# Designing a nanobody against a phage tail assembly protein

The target is a phage tail assembly protein: MPEKIVKLSRKYEFPGGDPFDEVRLRPPTYKEIFMDGIGEPRETHLVAGQPMVVTHYEAIDRHLINICQSPRYDALSALEAHDAIDVAEAVCDFFMRQPELHKPST

The starting nanobody, numbered sequentially along its chain, is: EVQLVESGGGVVQPGRSLRLSCAASGFTFSDYSMHWVRQAPGKGLEWIGNINTRRIISYNPSLKSLVTISRDDSTNTLYLQMNSLRAEDTAIYYCAREDPSDGGLDYWGKGTLVTVSS

All structures and binding effects described here come from computational prediction, and none has been measured.

## S58T

Problem: What happens when binder S58, in CDR2, gains a methyl group to become threonine?

Solution: The calculation disfavors S58T. Neither this variant nor the starting design has a reliable placement on the target, so contacts cannot explain the result.

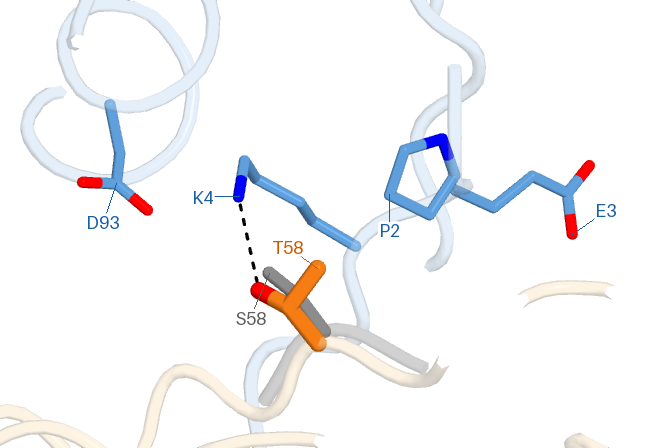
S58T with target P2, E3, K4 and D93, showing the old side chain in gray, the new in orange and target residues in blue. Only one of the repeated predictions is pictured each time, with dashes for its possible hydrogen bonds; the text follows the consensus of the predictions, so the two can differ.

## I56V

Problem: How does shortening binder I56, also in CDR2, to valine fare?

Solution: I56V is disfavored, and the starting design stays. The model again finds no dependable binding arrangement to interpret.

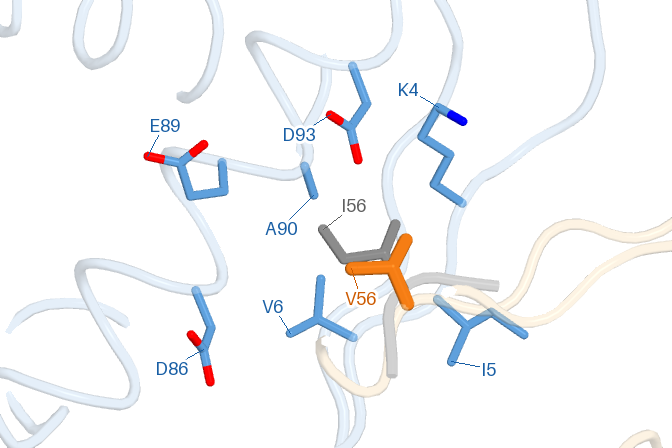
I56V among target residues including K4, V6, E89 and A90.

## N52S

Problem: N52S trades an amide in the binder's CDR2 for a small hydroxyl. Does it matter?

Solution: The calculation strongly favors it, making this the best design so far. The nanobody now has a well-defined placement, although S52 makes no consistent target contact. Serine may act indirectly, by letting CDR2 take a shape that fits.

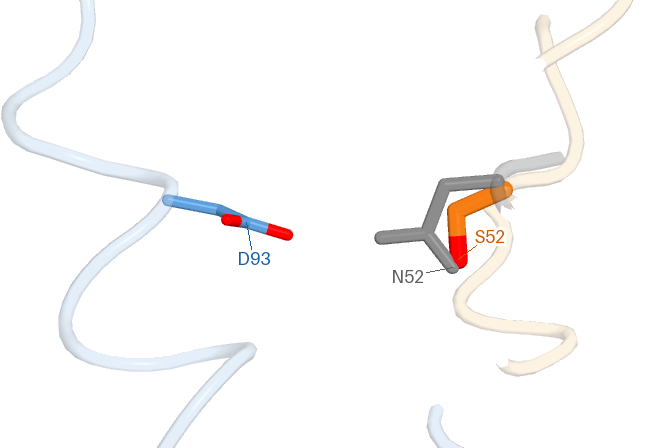
N52S with target D93.

## D102G

Problem: With S52 in place, what follows from removing an acidic side chain from the binder's CDR3 through D102G?

Solution: This replacement is favored and carried forward. D102 only grazes target P99, and G102 has no lasting contact, but binder H35, E98 and L105 now all rest against P99. Added flexibility or the loss of charge may let them settle around the proline ring.

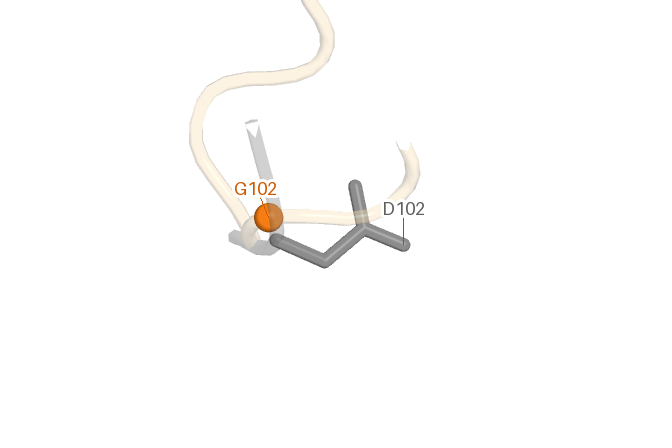
D102G, with no target residue near enough to be drawn.

## I56Y

Problem: What does a large aromatic ring do at binder position 56, as in I56Y?

Solution: It is strongly disfavored. In the best design so far, I56 nestles against target K4, E89 and A90, between a strand and a helix. With tyrosine the placement becomes uncertain, perhaps because the ring is too bulky for that space.

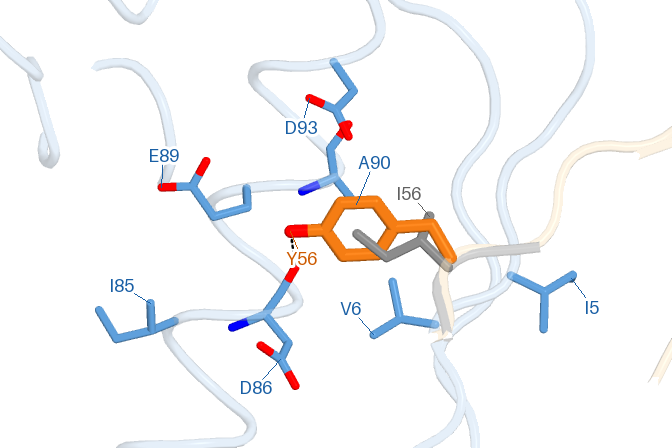
I56Y with target residues including V6, D86, E89 and A90.

## R55H and G104I

Problem: How does the binder respond to R55H in CDR2 together with G104I in CDR3?

Solution: The calculation is about indifferent, and the pair is not adopted. R55 has a backbone hydrogen bond to target K7, whereas H55 only brushes target I5, V6 and K7. I104, like the glycine, skims target P99 and E100, while binder G103 gains a backbone hydrogen bond to E100. The loss and gain may offset each other, or both may be small.

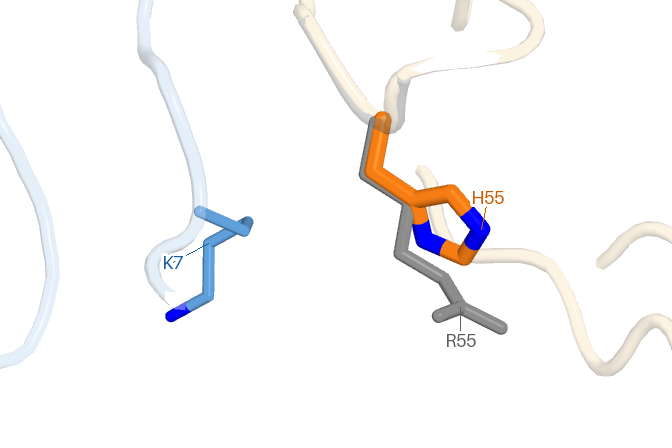
R55H with target K7.

## R55D and I56L

Problem: In the binder's CDR2, R55D reverses a charge and I56L moves a side-chain branch. What is their joint effect?

Solution: The pair is heavily disfavored. R55's backbone bond to target K7 and I56's packing against target K4, E89 and A90 give way to an uncertain placement. Repulsion from the target's acidic helix or a poor leucine fit could be responsible.

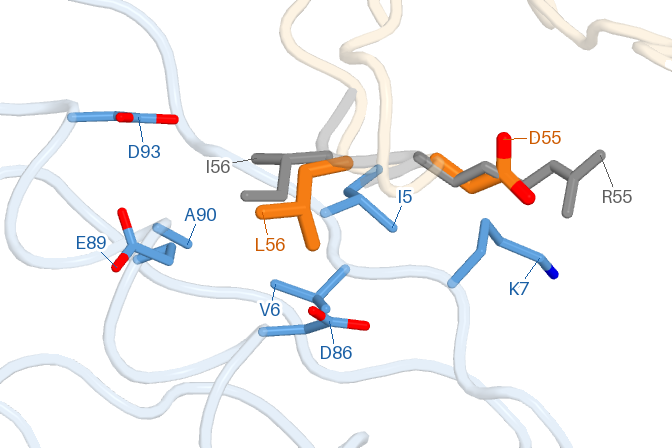
R55D and I56L laid onto the earlier design's pose, with target residues including K7, D86, E89 and A90.

## G103E and G104I

Problem: What comes of giving side chains to adjacent glycines in the binder's CDR3, through G103E and G104I?

Solution: The calculation favors this variant, and both replacements join the best design so far. Where G103 has no stable contact, E103 forms a backbone hydrogen bond with target E100. I104 still only skims target P99 and E100. Losing the glycines may steady the loop, but neither replacement can be credited alone, and the same bond appears with R55H and G104I without a net gain.

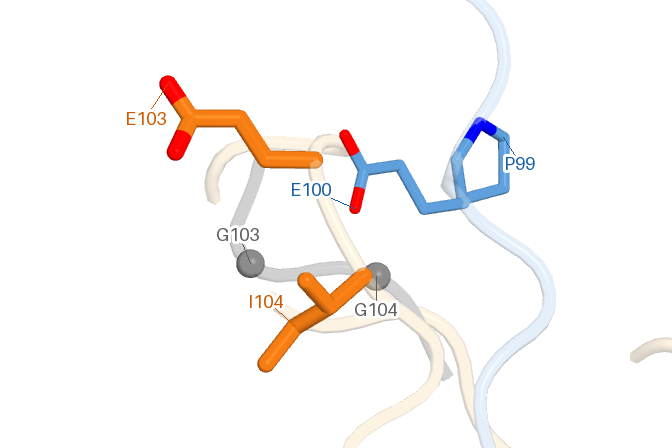
G103E and G104I with target P99 and E100.

## E103D

Problem: Does shortening the binder's new glutamate, through E103D, change the prediction?

Solution: The result is essentially neutral, so E103 stays. D103 keeps the backbone bond to target E100 and adds a salt bridge to target R97. That ion pair may only just repay the cost of taking its charges out of water.

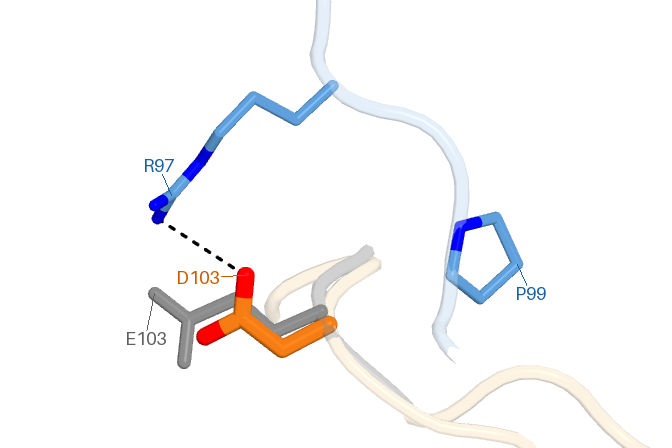
E103D with target R97 and P99.

## R55L and I57N

Problem: What if the binder's CDR2 becomes hydrophobic at one position and polar at another, with R55L and I57N?

Solution: The calculation strongly disfavors the combination. Both backbone bonds, to target K7 and I5, survive, and binder I56 gains contact with target V6. However, N57 lacks the packing of I57 against K7. Covering the lysine's hydrocarbon stem may matter, although R55L could share the blame.

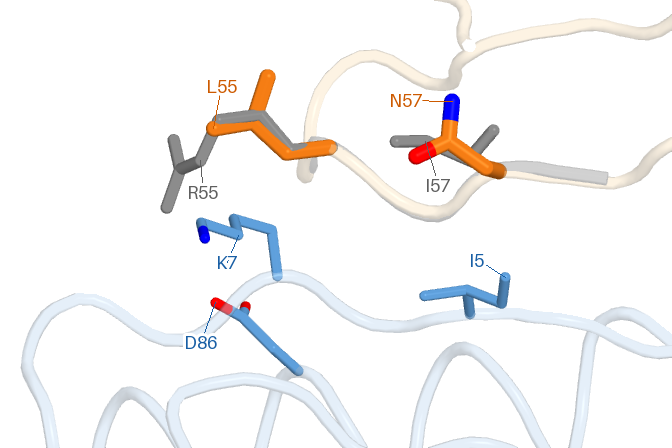
R55L and I57N with target I5, K7 and D86.

## S58I and I104L

Problem: How does the binder fare with S58I in CDR2 and I104L in CDR3?

Solution: This variant is strongly disfavored and cannot be placed reliably. S58 lies against target P2 and hydrogen-bonds to target K4, while I104 hardly engages target P99 and E100. Exchanging the small polar serine for a bulky hydrophobe is the likelier cause, though it is not isolated.

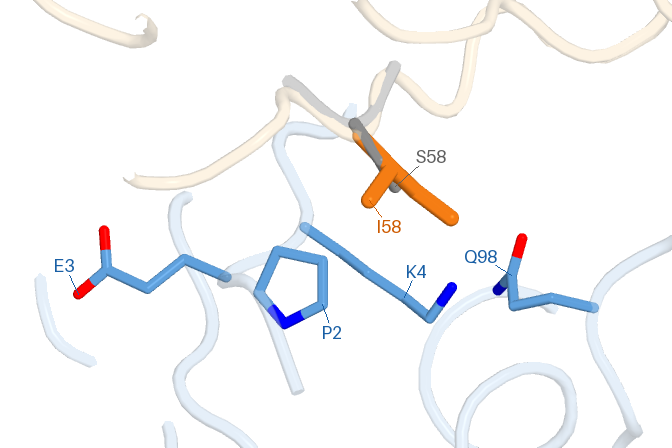
S58I with target P2, E3, K4 and Q98.

## I56G and I57V

Problem: What results from trimming neighboring isoleucines in the binder's CDR2, through I56G and I57V?

Solution: The pair is disfavored by a wide margin. G56 loses the packing against target K4, E89 and A90 and merely grazes target I5 and V6. V57 keeps its backbone bond to I5 but no longer rests on target K7, and binder R55 loses its backbone bond to K7. These side chains plausibly help hold CDR2 along the target strand.

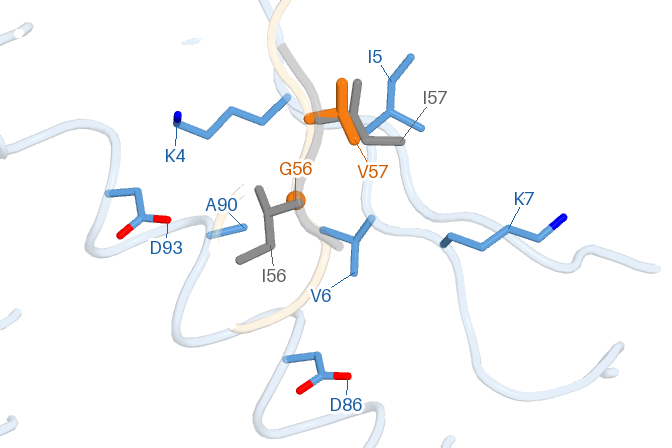
I56G and I57V with target residues including K4, I5, K7 and A90.

## L105N

Problem: L105N puts a polar amide in place of a similarly sized hydrophobe in the binder's CDR3. Which does the calculation prefer?

Solution: Asparagine is disfavored. N105 packs against target H102 instead of P99. Binder I104 gains packing with P99 and a backbone bond to H102, and binder W108 meets target L101. Yet binder H35 and E98 lose P99, and binder E103 loses its bond to target E100. The new contacts apparently do not make up for the disrupted cluster around the proline.

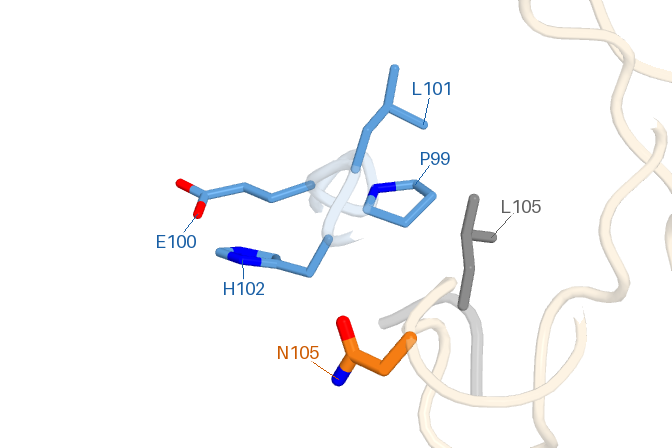
L105N with target P99, E100, L101 and H102.

## R55H

Problem: What does R55H do as the binder's only new replacement?

Solution: It is neither favored nor disfavored, and R55 stays. The backbone bond to target K7 again gives way to glancing contacts with target I5, V6 and K7, suggesting that neither this bond nor the arginine is essential.

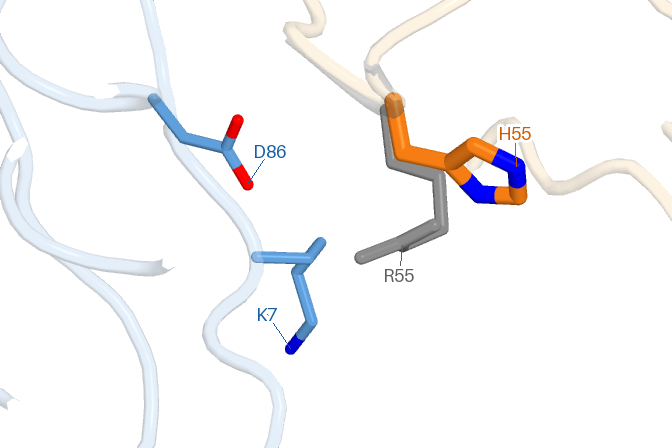
R55H with target K7 and D86.

## H35S and D106R

Problem: H35S removes a ring from the binder's CDR1, and D106R reverses a charge in CDR3. How do they fare together?

Solution: They are strongly disfavored. S35 loses the histidine's contact with target P99, and binder E98 loses P99 too. Binder position 106 only brushes target P104 with either side chain. Poorer packing around P99 is a plausible cause, but the charge reversal may contribute.

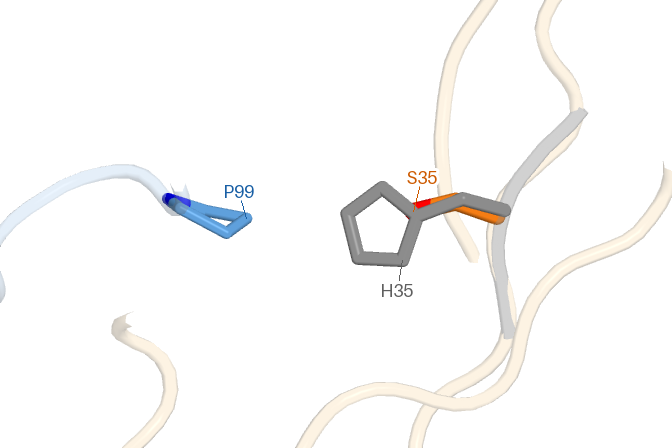
H35S with target P99.

## I56P

Problem: What is the effect of constraining the binder's CDR2 backbone with I56P?

Solution: The calculation heavily disfavors proline and finds no reliable placement. The ring may distort the backbone beside the target strand, and probably cannot reproduce the fit of isoleucine against target K4, E89 and A90.

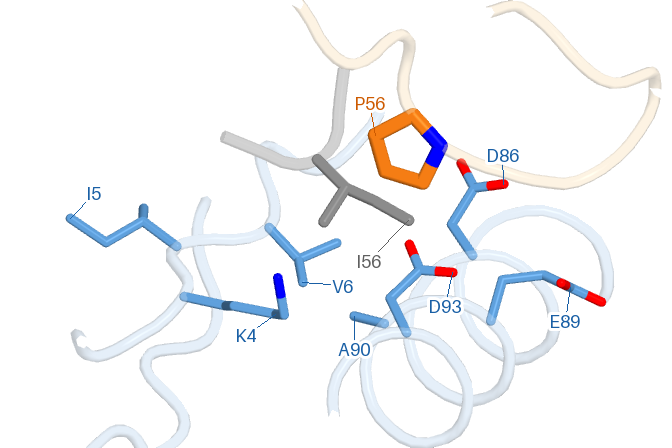
I56P with target residues including K4, I5, E89 and A90.

## I56H and L105R

Problem: What happens when polar groups enter the binder's CDR2 and CDR3 together, through I56H and L105R?

Solution: The variant is strongly disfavored, and its position on the target becomes uncertain. I56 packs against target K4, E89 and A90, and L105 against target P99. Histidine and arginine differ from them in shape and polarity, so either could disrupt the fit.

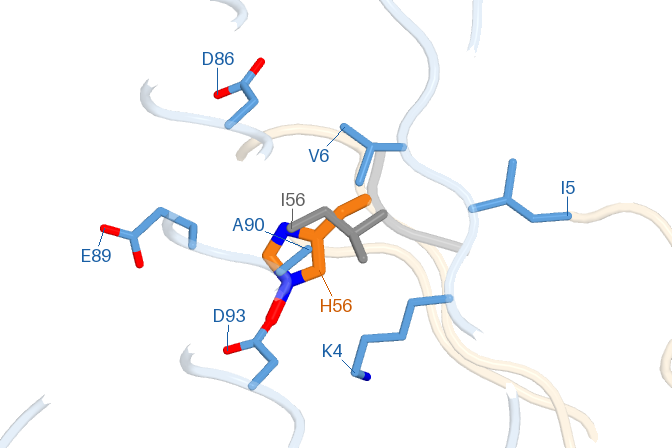
I56H with target residues including K4, V6, E89 and A90.

## R54L and I57L

Problem: How are two leucines, R54L and I57L, received in the binder's CDR2?

Solution: The calculation strongly disfavors them. L54 still touches target E89 but loses the arginine's packing and salt bridge with target D86. L57 keeps its backbone bond to target I5 and its contact with target K7, and adds packing with I5, while binder R55 loses its bond to K7. The missing salt bridge is the leading suspect, though the replacements are not tested separately.

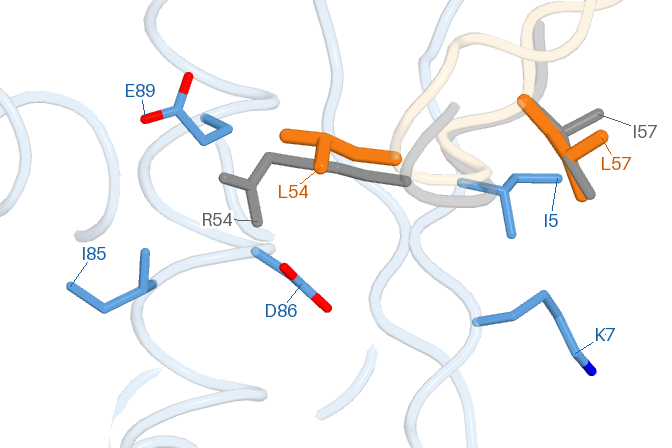
R54L and I57L with target I5, K7, I85, D86 and E89.

## The resulting design

The best design overall carries N52S, D102G, G103E and G104I. The calculation strongly favors it over the start and predicts its interface with confidence.

Its sequence is: EVQLVESGGGVVQPGRSLRLSCAASGFTFSDYSMHWVRQAPGKGLEWIGNISTRRIISYNPSLKSLVTISRDDSTNTLYLQMNSLRAEDTAIYYCAREDPSGEILDYWGKGTLVTVSS

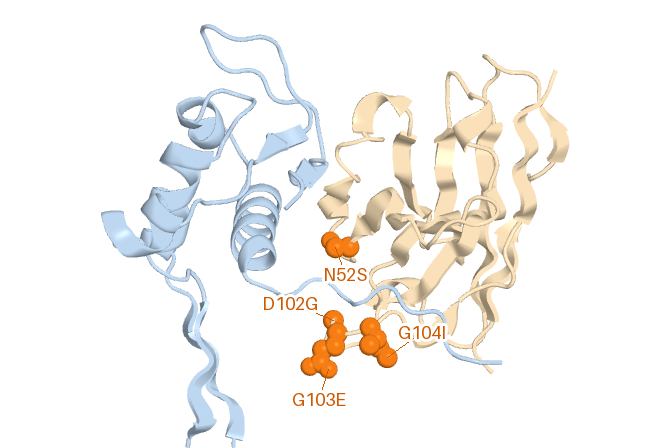
The final complex, with the target in pale blue, the binder in pale orange and side chains that differ from the start as orange spheres.

## What this target wants from a binder

The predictions favor a CDR2 that pairs with the target's strand and leans against its helix. Binder I56 fits between them, and every variant that replaces it is disfavored. The preferred neighbors are a positive R54 facing target D86, a hydrophobic I57 that covers target K7 and bonds to the backbone of target I5, and a small polar S58 beside target P2 and K4. Evidence for these three comes mostly from paired replacements. Binder position 55 accepts arginine or histidine, and position 52 prefers serine to asparagine.

At the target's P99 loop, the calculation favors binder H35, E98 and a hydrophobic L105 gathered around the proline. It also favors glycine at binder position 102 and, alongside I104, glutamate or aspartate at 103 with a backbone bond to target E100. Binder framework residues extend the modelled contact: L45 and W47 meet target L101, Y94 meets target K103, and W108 lies along target H102 to P104.

The predictions argue against reshaping binder position 56, making 57 or 105 polar, or giving up the packing around target P99. An added salt bridge or hydrogen bond does not by itself ensure stronger predicted binding.